Interviewer: What is the target, and where does the binder sit?

Designer: It is an FeS cluster biogenesis domain-containing protein from Lactobacillaceae. The site combines an exposed strand edge, loops bearing hydrophobic side chains, and part of a helix. Every structure and binding verdict here comes from prediction, not measurement.

Interviewer: The target sequence is: MKITITDAAKSKIKNRLNGEYKLLLNFDDGVGNYSDVGSCAIGISFDLLAVKPEDNDPAFDDSLDSDLGPIYIKGYSKSYLDQGLKLDVNYNELVLKGDAGMLDGNVALKDER

The starting 75-residue minibinder is: DELRRMAEDLARRASRGLGRDYRAEYFRRDGMYVVDFFKDGVLLNVQERKTREKMERALRMAADVLARKIARANQ

How do they fit together?

Designer: The binder's third strand pairs with the target backbone around Met102 and Gly105. Binder Ala14, Tyr22 and Phe37 gather around target Ile42, while the binder's second helix lies against target Phe27, Val37 and Tyr80. Each variant is compared with its parent, the best design so far.

Interviewer: What happens with Ala14→Leu, Ala62→Asp and Lys69→Arg?

Designer: That variant ranks lower, and it has no reliable modelled placement. In the parent, Ala14 touches target Ile42, Ala62 rests on target Gly43, and Lys69 hydrogen-bonds to the target backbone. Crowding or a buried charge could be responsible, but the mutations cannot be separated.

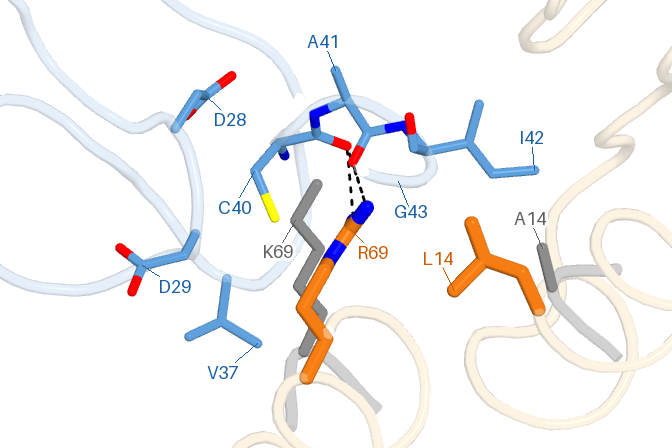
Lys69→Arg and Ala14→Leu, with old side chains in gray, new ones in orange, and target residues including Asp28, Ala41 and Ile42 in blue. Dashes in these pictures mark polar contacts in a single prediction; the text follows the consensus of the predictions, so the two can differ.

Interviewer: And Glu48→Lys, Ala62→Lys and Val65→Ile?

Designer: They are predicted to be strongly deleterious, leaving the binder's position uncertain. The parent's Glu48 pairs with target Met102, and its Val65 meets target Phe27 and Tyr80. A long, charged lysine may fit poorly where Ala62 sits against target Gly43.

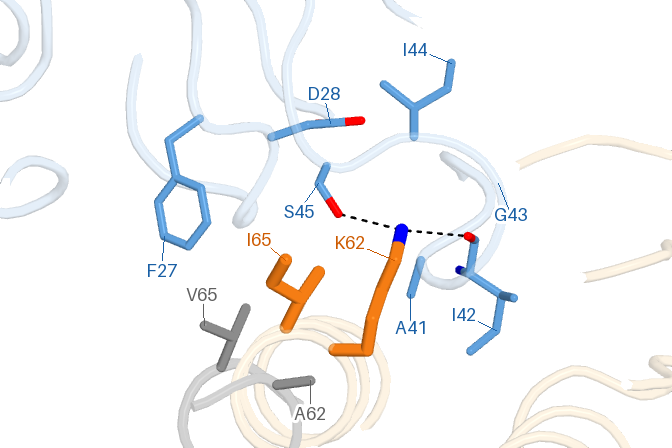
Val65→Ile and Ala62→Lys near target Phe27, Gly43 and Ile44.

Interviewer: How about Asn45→Asp, Glu48→His and Ala73→Met?

Designer: This ranks far lower, again without a dependable complex. Binder Asn45 originally hydrogen-bonds to target Asp104 and the Ile44 backbone. Aspartate loses the amide's donor group and might repel Asp104, although the other mutations could contribute.

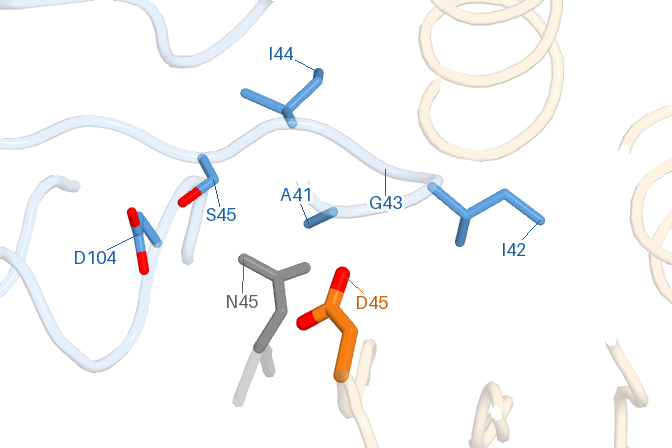
Asn45→Asp beside target Ile44 and Asp104.

Interviewer: What do Val46→Asn and Lys69→Leu do?

Designer: They are predicted to be neutral, so the parent stays. Asn46 keeps the backbone bond to target Gly105 but gives up contact with Met102. Leu69 trades hydrogen bonds for nonpolar contact with target Val37, and still touches Cys40. Binder Asn45 also switches from target Ile44 and Asp104 to the Ile42 backbone, suggesting some freedom in this polar network.

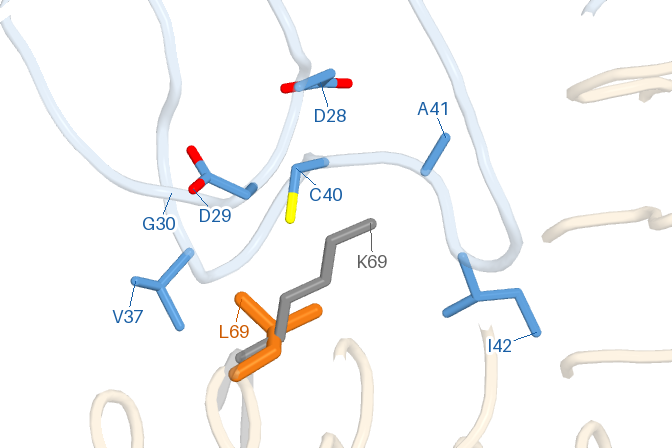
Lys69→Leu among target Asp28, Val37 and Cys40.

Interviewer: What about Asn45→Thr, Val46→Thr and Ala73→Leu?

Designer: That variant ranks far higher and becomes the parent. Thr45 keeps the hydrogen bond to target Asp104 and bonds to the backbone of Gly105 instead of Ile44. Thr46 preserves valine's contacts, while Leu73 settles against target Val37, which alanine hardly reaches. Threonine suits strands and leucine adds hydrophobic reach, so both effects may help, but the credit belongs to the set.

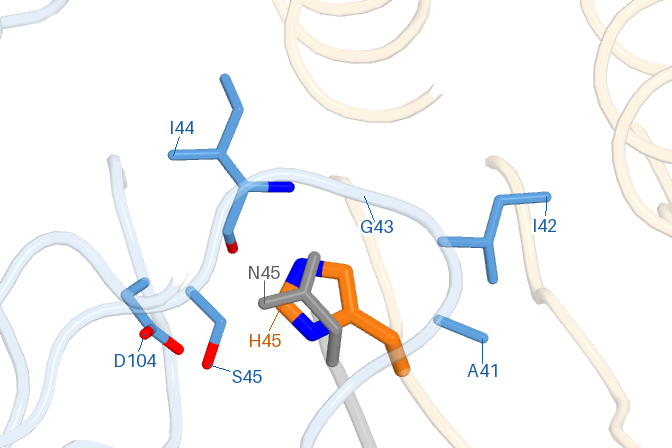
Asn45→His near target Ile44 and Asp104.

Interviewer: Returning to the starting design as parent, what about Lys39→Glu, Asn45→His and Glu48→Arg, which precede the threonine variant?

Designer: They rank far lower, with no trustworthy placement. Histidine may not reproduce the hydrogen bonds of Asn45, and the other mutations reverse charges beside the target. Only Thr45, Thr46 and Leu73 carry forward.

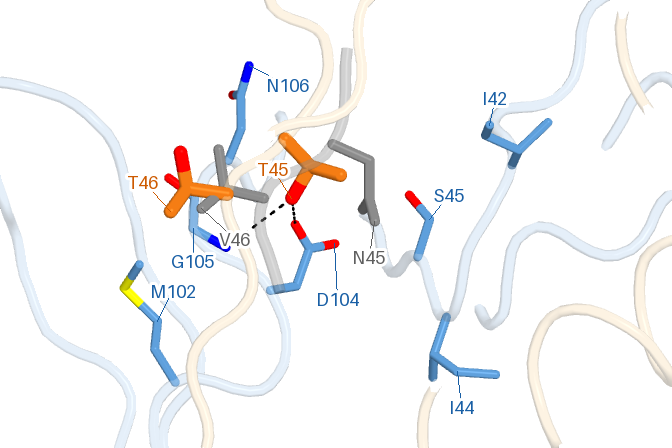
Asn45→Thr and Val46→Thr alongside target Met102, Asp104 and Gly105.

Interviewer: On that new parent, how do Thr46→Asp and Met61→Leu fare?

Designer: The pair is predicted to be strongly deleterious. Asp46 still meets target Met102 and Gly105, and Leu61 still touches target Tyr80, so the contacts do not explain the drop. One possibility is the cost of stripping water from a carboxylate placed against methionine. Another is that branched leucine fits less well than the flexible side chain it replaces.

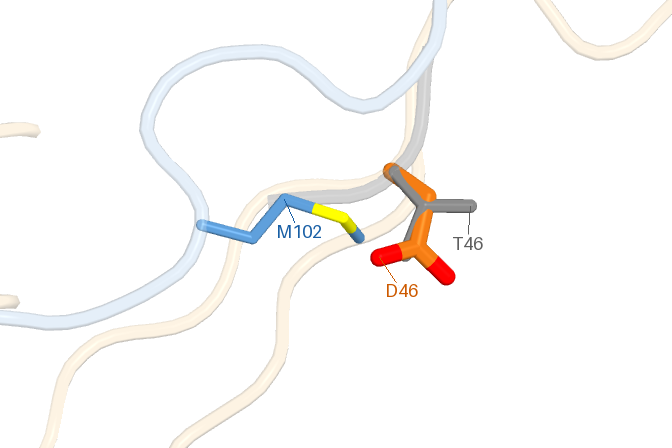
Thr46→Asp next to target Met102.

Interviewer: And Ala11→Leu with Leu44→Tyr?

Designer: It ranks lower. Leu11 reaches target Ile42 and Tyr44 adds a hydrogen bond to that residue's backbone. However, binder Phe37 loses its contact with Ile42, and binder Lys39 loses its bond to target Ser39. The larger side chains may disturb an existing fit around this loop.

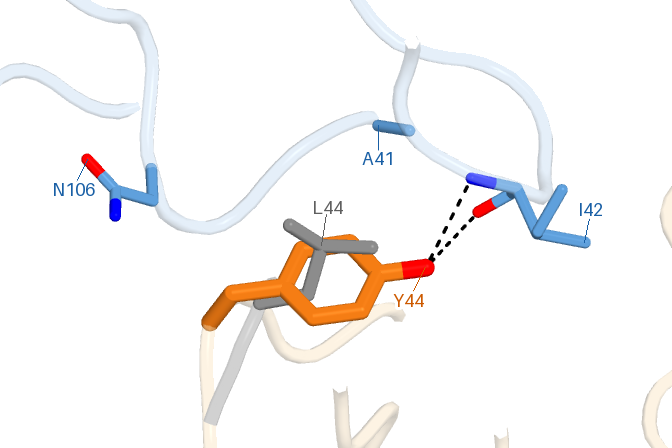
Leu44→Tyr with target Ala41, Ile42 and Asn106.

Interviewer: What comes of Gln47→Ile, Ala62→Met and Arg68→Phe?

Designer: Together they rank far below the parent. Gln47 hydrogen-bonds to the target backbone at Ile44 and Leu103, whereas isoleucine only grazes the target, offering little in exchange. Phe68 touches target Val31 but forfeits arginine's bond to Tyr80. Met62 puts more bulk against target Gly43 and Ile44. Any of these could contribute.

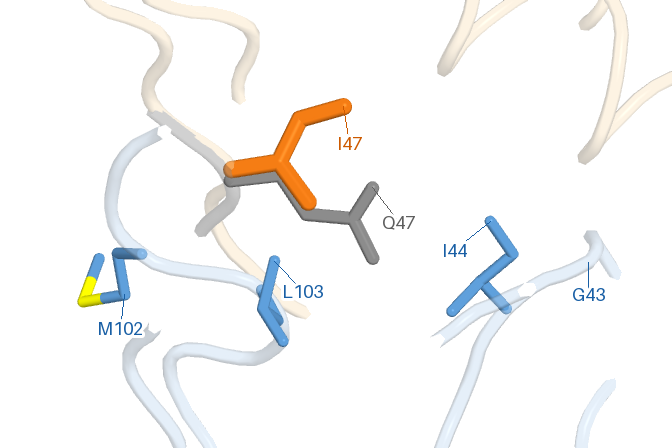
Gln47→Ile near target Ile44, Met102 and Leu103.

Interviewer: How about Lys54→Asp and Arg57→Lys?

Designer: These are predicted to be beneficial, and both carry forward. Position 54 touches target Ala100 before and after, while position 57 has no persistent target contact. Elsewhere, binder Thr45 gains a bond to the backbone of target Asn106, and binder Lys39 loses its bond to target Ser39. The contacts offer no clear reason for the gain.

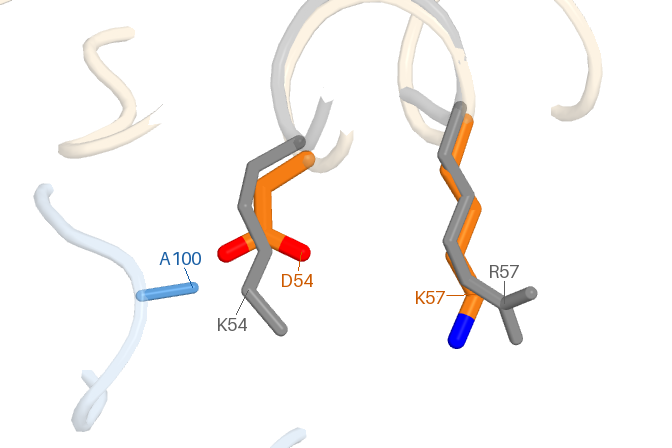
Lys54→Asp and Arg57→Lys, shown with target Ala100.

Interviewer: What happens with Leu44→Arg, Gln47→Phe and Ala58→Phe?

Designer: The variant ranks higher and takes over as parent. Phe47 exchanges glutamine's hydrogen bonds for packing against target Leu103 and Asp104. Phe58 rests on target Ile44, which alanine only brushes. Arg44 retains the bond to target Asn106, made through the binder's backbone. The aromatic rings plausibly cover a hydrophobic patch more fully, though neither appears alone.

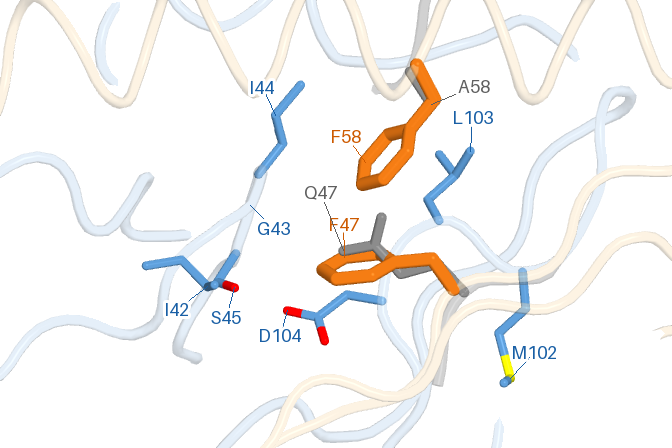
Gln47→Phe and Ala58→Phe beside target Ile44, Leu103 and Asp104.

Interviewer: And Lys69→Glu with Leu73→Ser?

Designer: The ranking is about the same, and the parent is kept. Glu69 still touches target Asp29 and Cys40 but loses lysine's bonds to the target backbone, while Ser73 scarcely reaches target Val37. This end of the helix seems tolerant, which argues against Leu73 being essential.

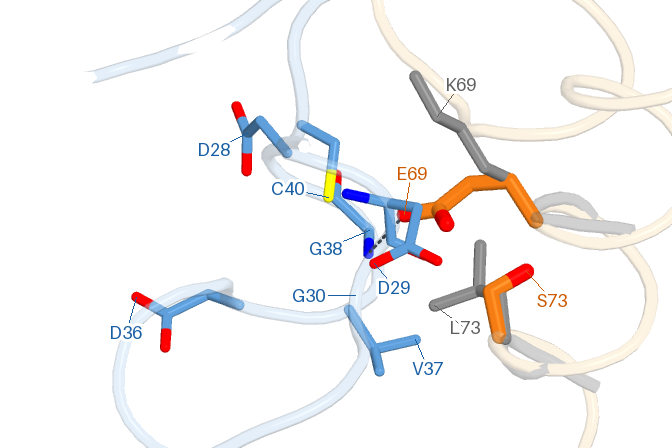
Lys69→Glu and Leu73→Ser near target Asp29, Val37 and Cys40.

Interviewer: What about Glu8→Asp, Gly17→Ala and Val42→Glu?

Designer: They are predicted to be neutral and are not retained. None of these binder positions has a lasting contact with the target before or after mutation, which fits the lack of change.

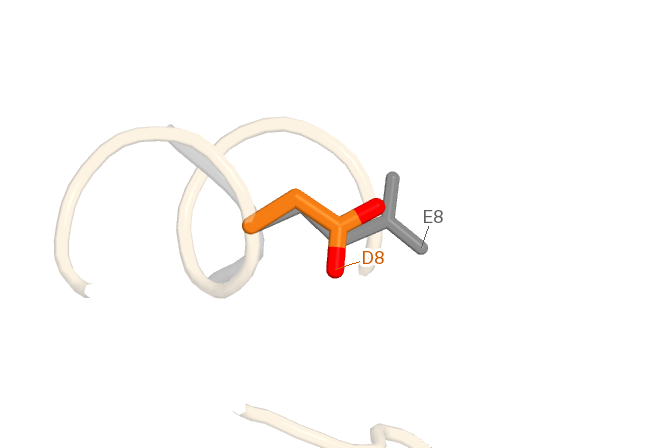
Glu8→Asp, with no target residue near enough to draw.

Interviewer: How do Phe37→Met, Phe47→Tyr and Arg49→Gln compare?

Designer: That combination is predicted to be deleterious. Met37 still touches target Ile42, and Tyr47 gains a bond to the backbone of target Ile44 while losing contact with Asp104. Gln49 keeps target Ala100 but loses arginine's contact with Leu103 and its bond to the Met102 backbone. Shortening that side chain may be the cost, despite new contacts from binder Asp54 and Phe58.

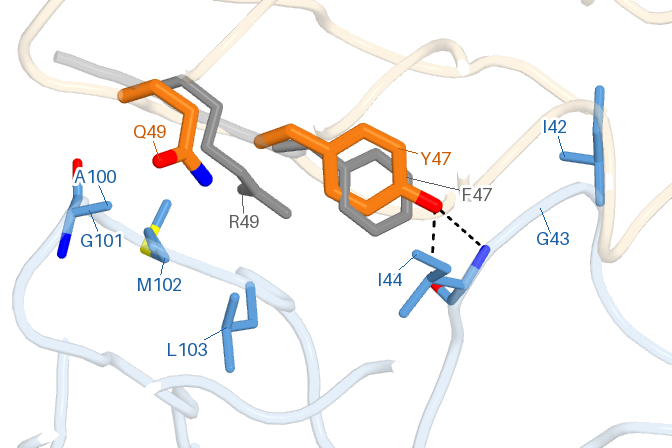
Phe47→Tyr and Arg49→Gln among target Ile44, Ala100, Met102 and Leu103.

Interviewer: What do Asp21→Asn and Met61→Glu do?

Designer: They rank far lower, and the complex cannot be modelled with confidence. Binder position 21 has no stable target contact in the parent, whereas Met61 lies against target Ile44 and Tyr80. Introducing a charge into that hydrophobic setting is the likelier cause.

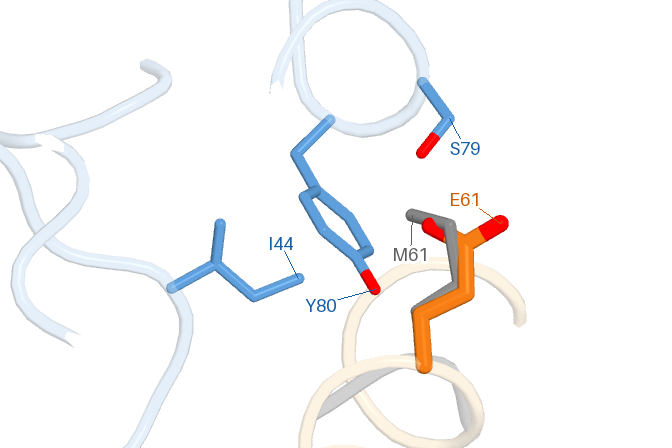
Met61→Glu, overlaid on the parent's pose, with target Ile44, Ser79 and Tyr80.

Interviewer: And Ala11→Val with Lys50→Asn?

Designer: This ranks roughly level with the parent, which stays. Val11 makes no sustained target contact, and Asn50 reproduces lysine's interactions with target Asp99 and Ala100. The bond to Ala100 runs between backbones, which may explain the tolerance.

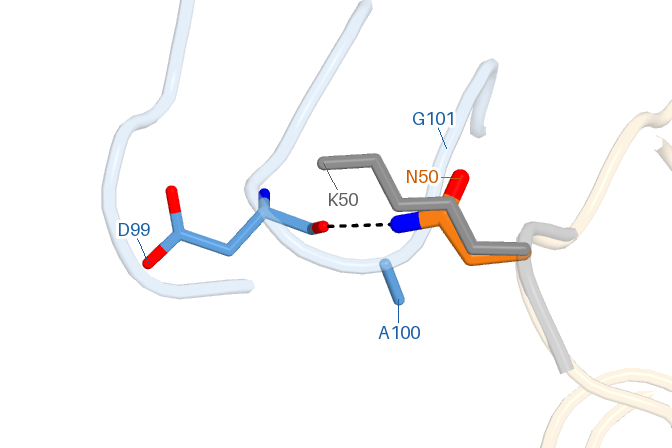
Lys50→Asn next to target Asp99, Ala100 and Gly101.

Interviewer: Which design is best overall?

Designer: The one carrying Leu44→Arg, Asn45→Thr, Val46→Thr, Gln47→Phe, Lys54→Asp, Arg57→Lys, Ala58→Phe and Ala73→Leu. It ranks far higher than the start, with a confidently predicted interface. Its sequence is: DELRRMAEDLARRASRGLGRDYRAEYFRRDGMYVVDFFKDGVLRTTFERKTREDMEKFLRMAADVLARKIARLNQ

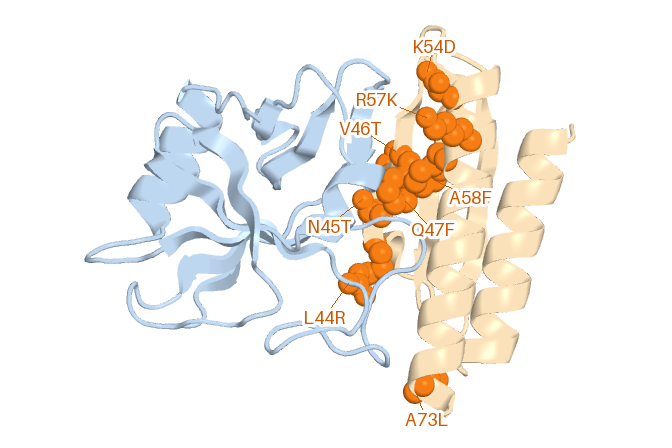
The whole final complex, with the target pale blue, the binder pale orange, and side chains that differ from the start as orange spheres.

Interviewer: So what does this target want from a binder?

Designer: The predictions favor backbone pairing from binder positions 44 to 50 along target Asp99 to Asn106. The best arrangement has small, uncharged threonines at 45 and 46, phenylalanine at 47 against target Leu103, glutamate at 48 and a long arginine at 49.

They also favor hydrophobic cover beside that strand: binder Ala14, Tyr22 and Phe37 around target Ile42, and binder Phe58, Met61 and Val65 across target Ile44, Tyr80 and Phe27. Binder Arg68 adds a hydrogen bond to Tyr80. Positions 50, 69 and 73 appear more forgiving.

The predictions discourage negative charge at binder positions 45, 46 and 61, bulk or charge at 62, replacing Glu48 with a basic residue or histidine, and crowding around target Ile42. Each warning is an inference from mutations made in combination.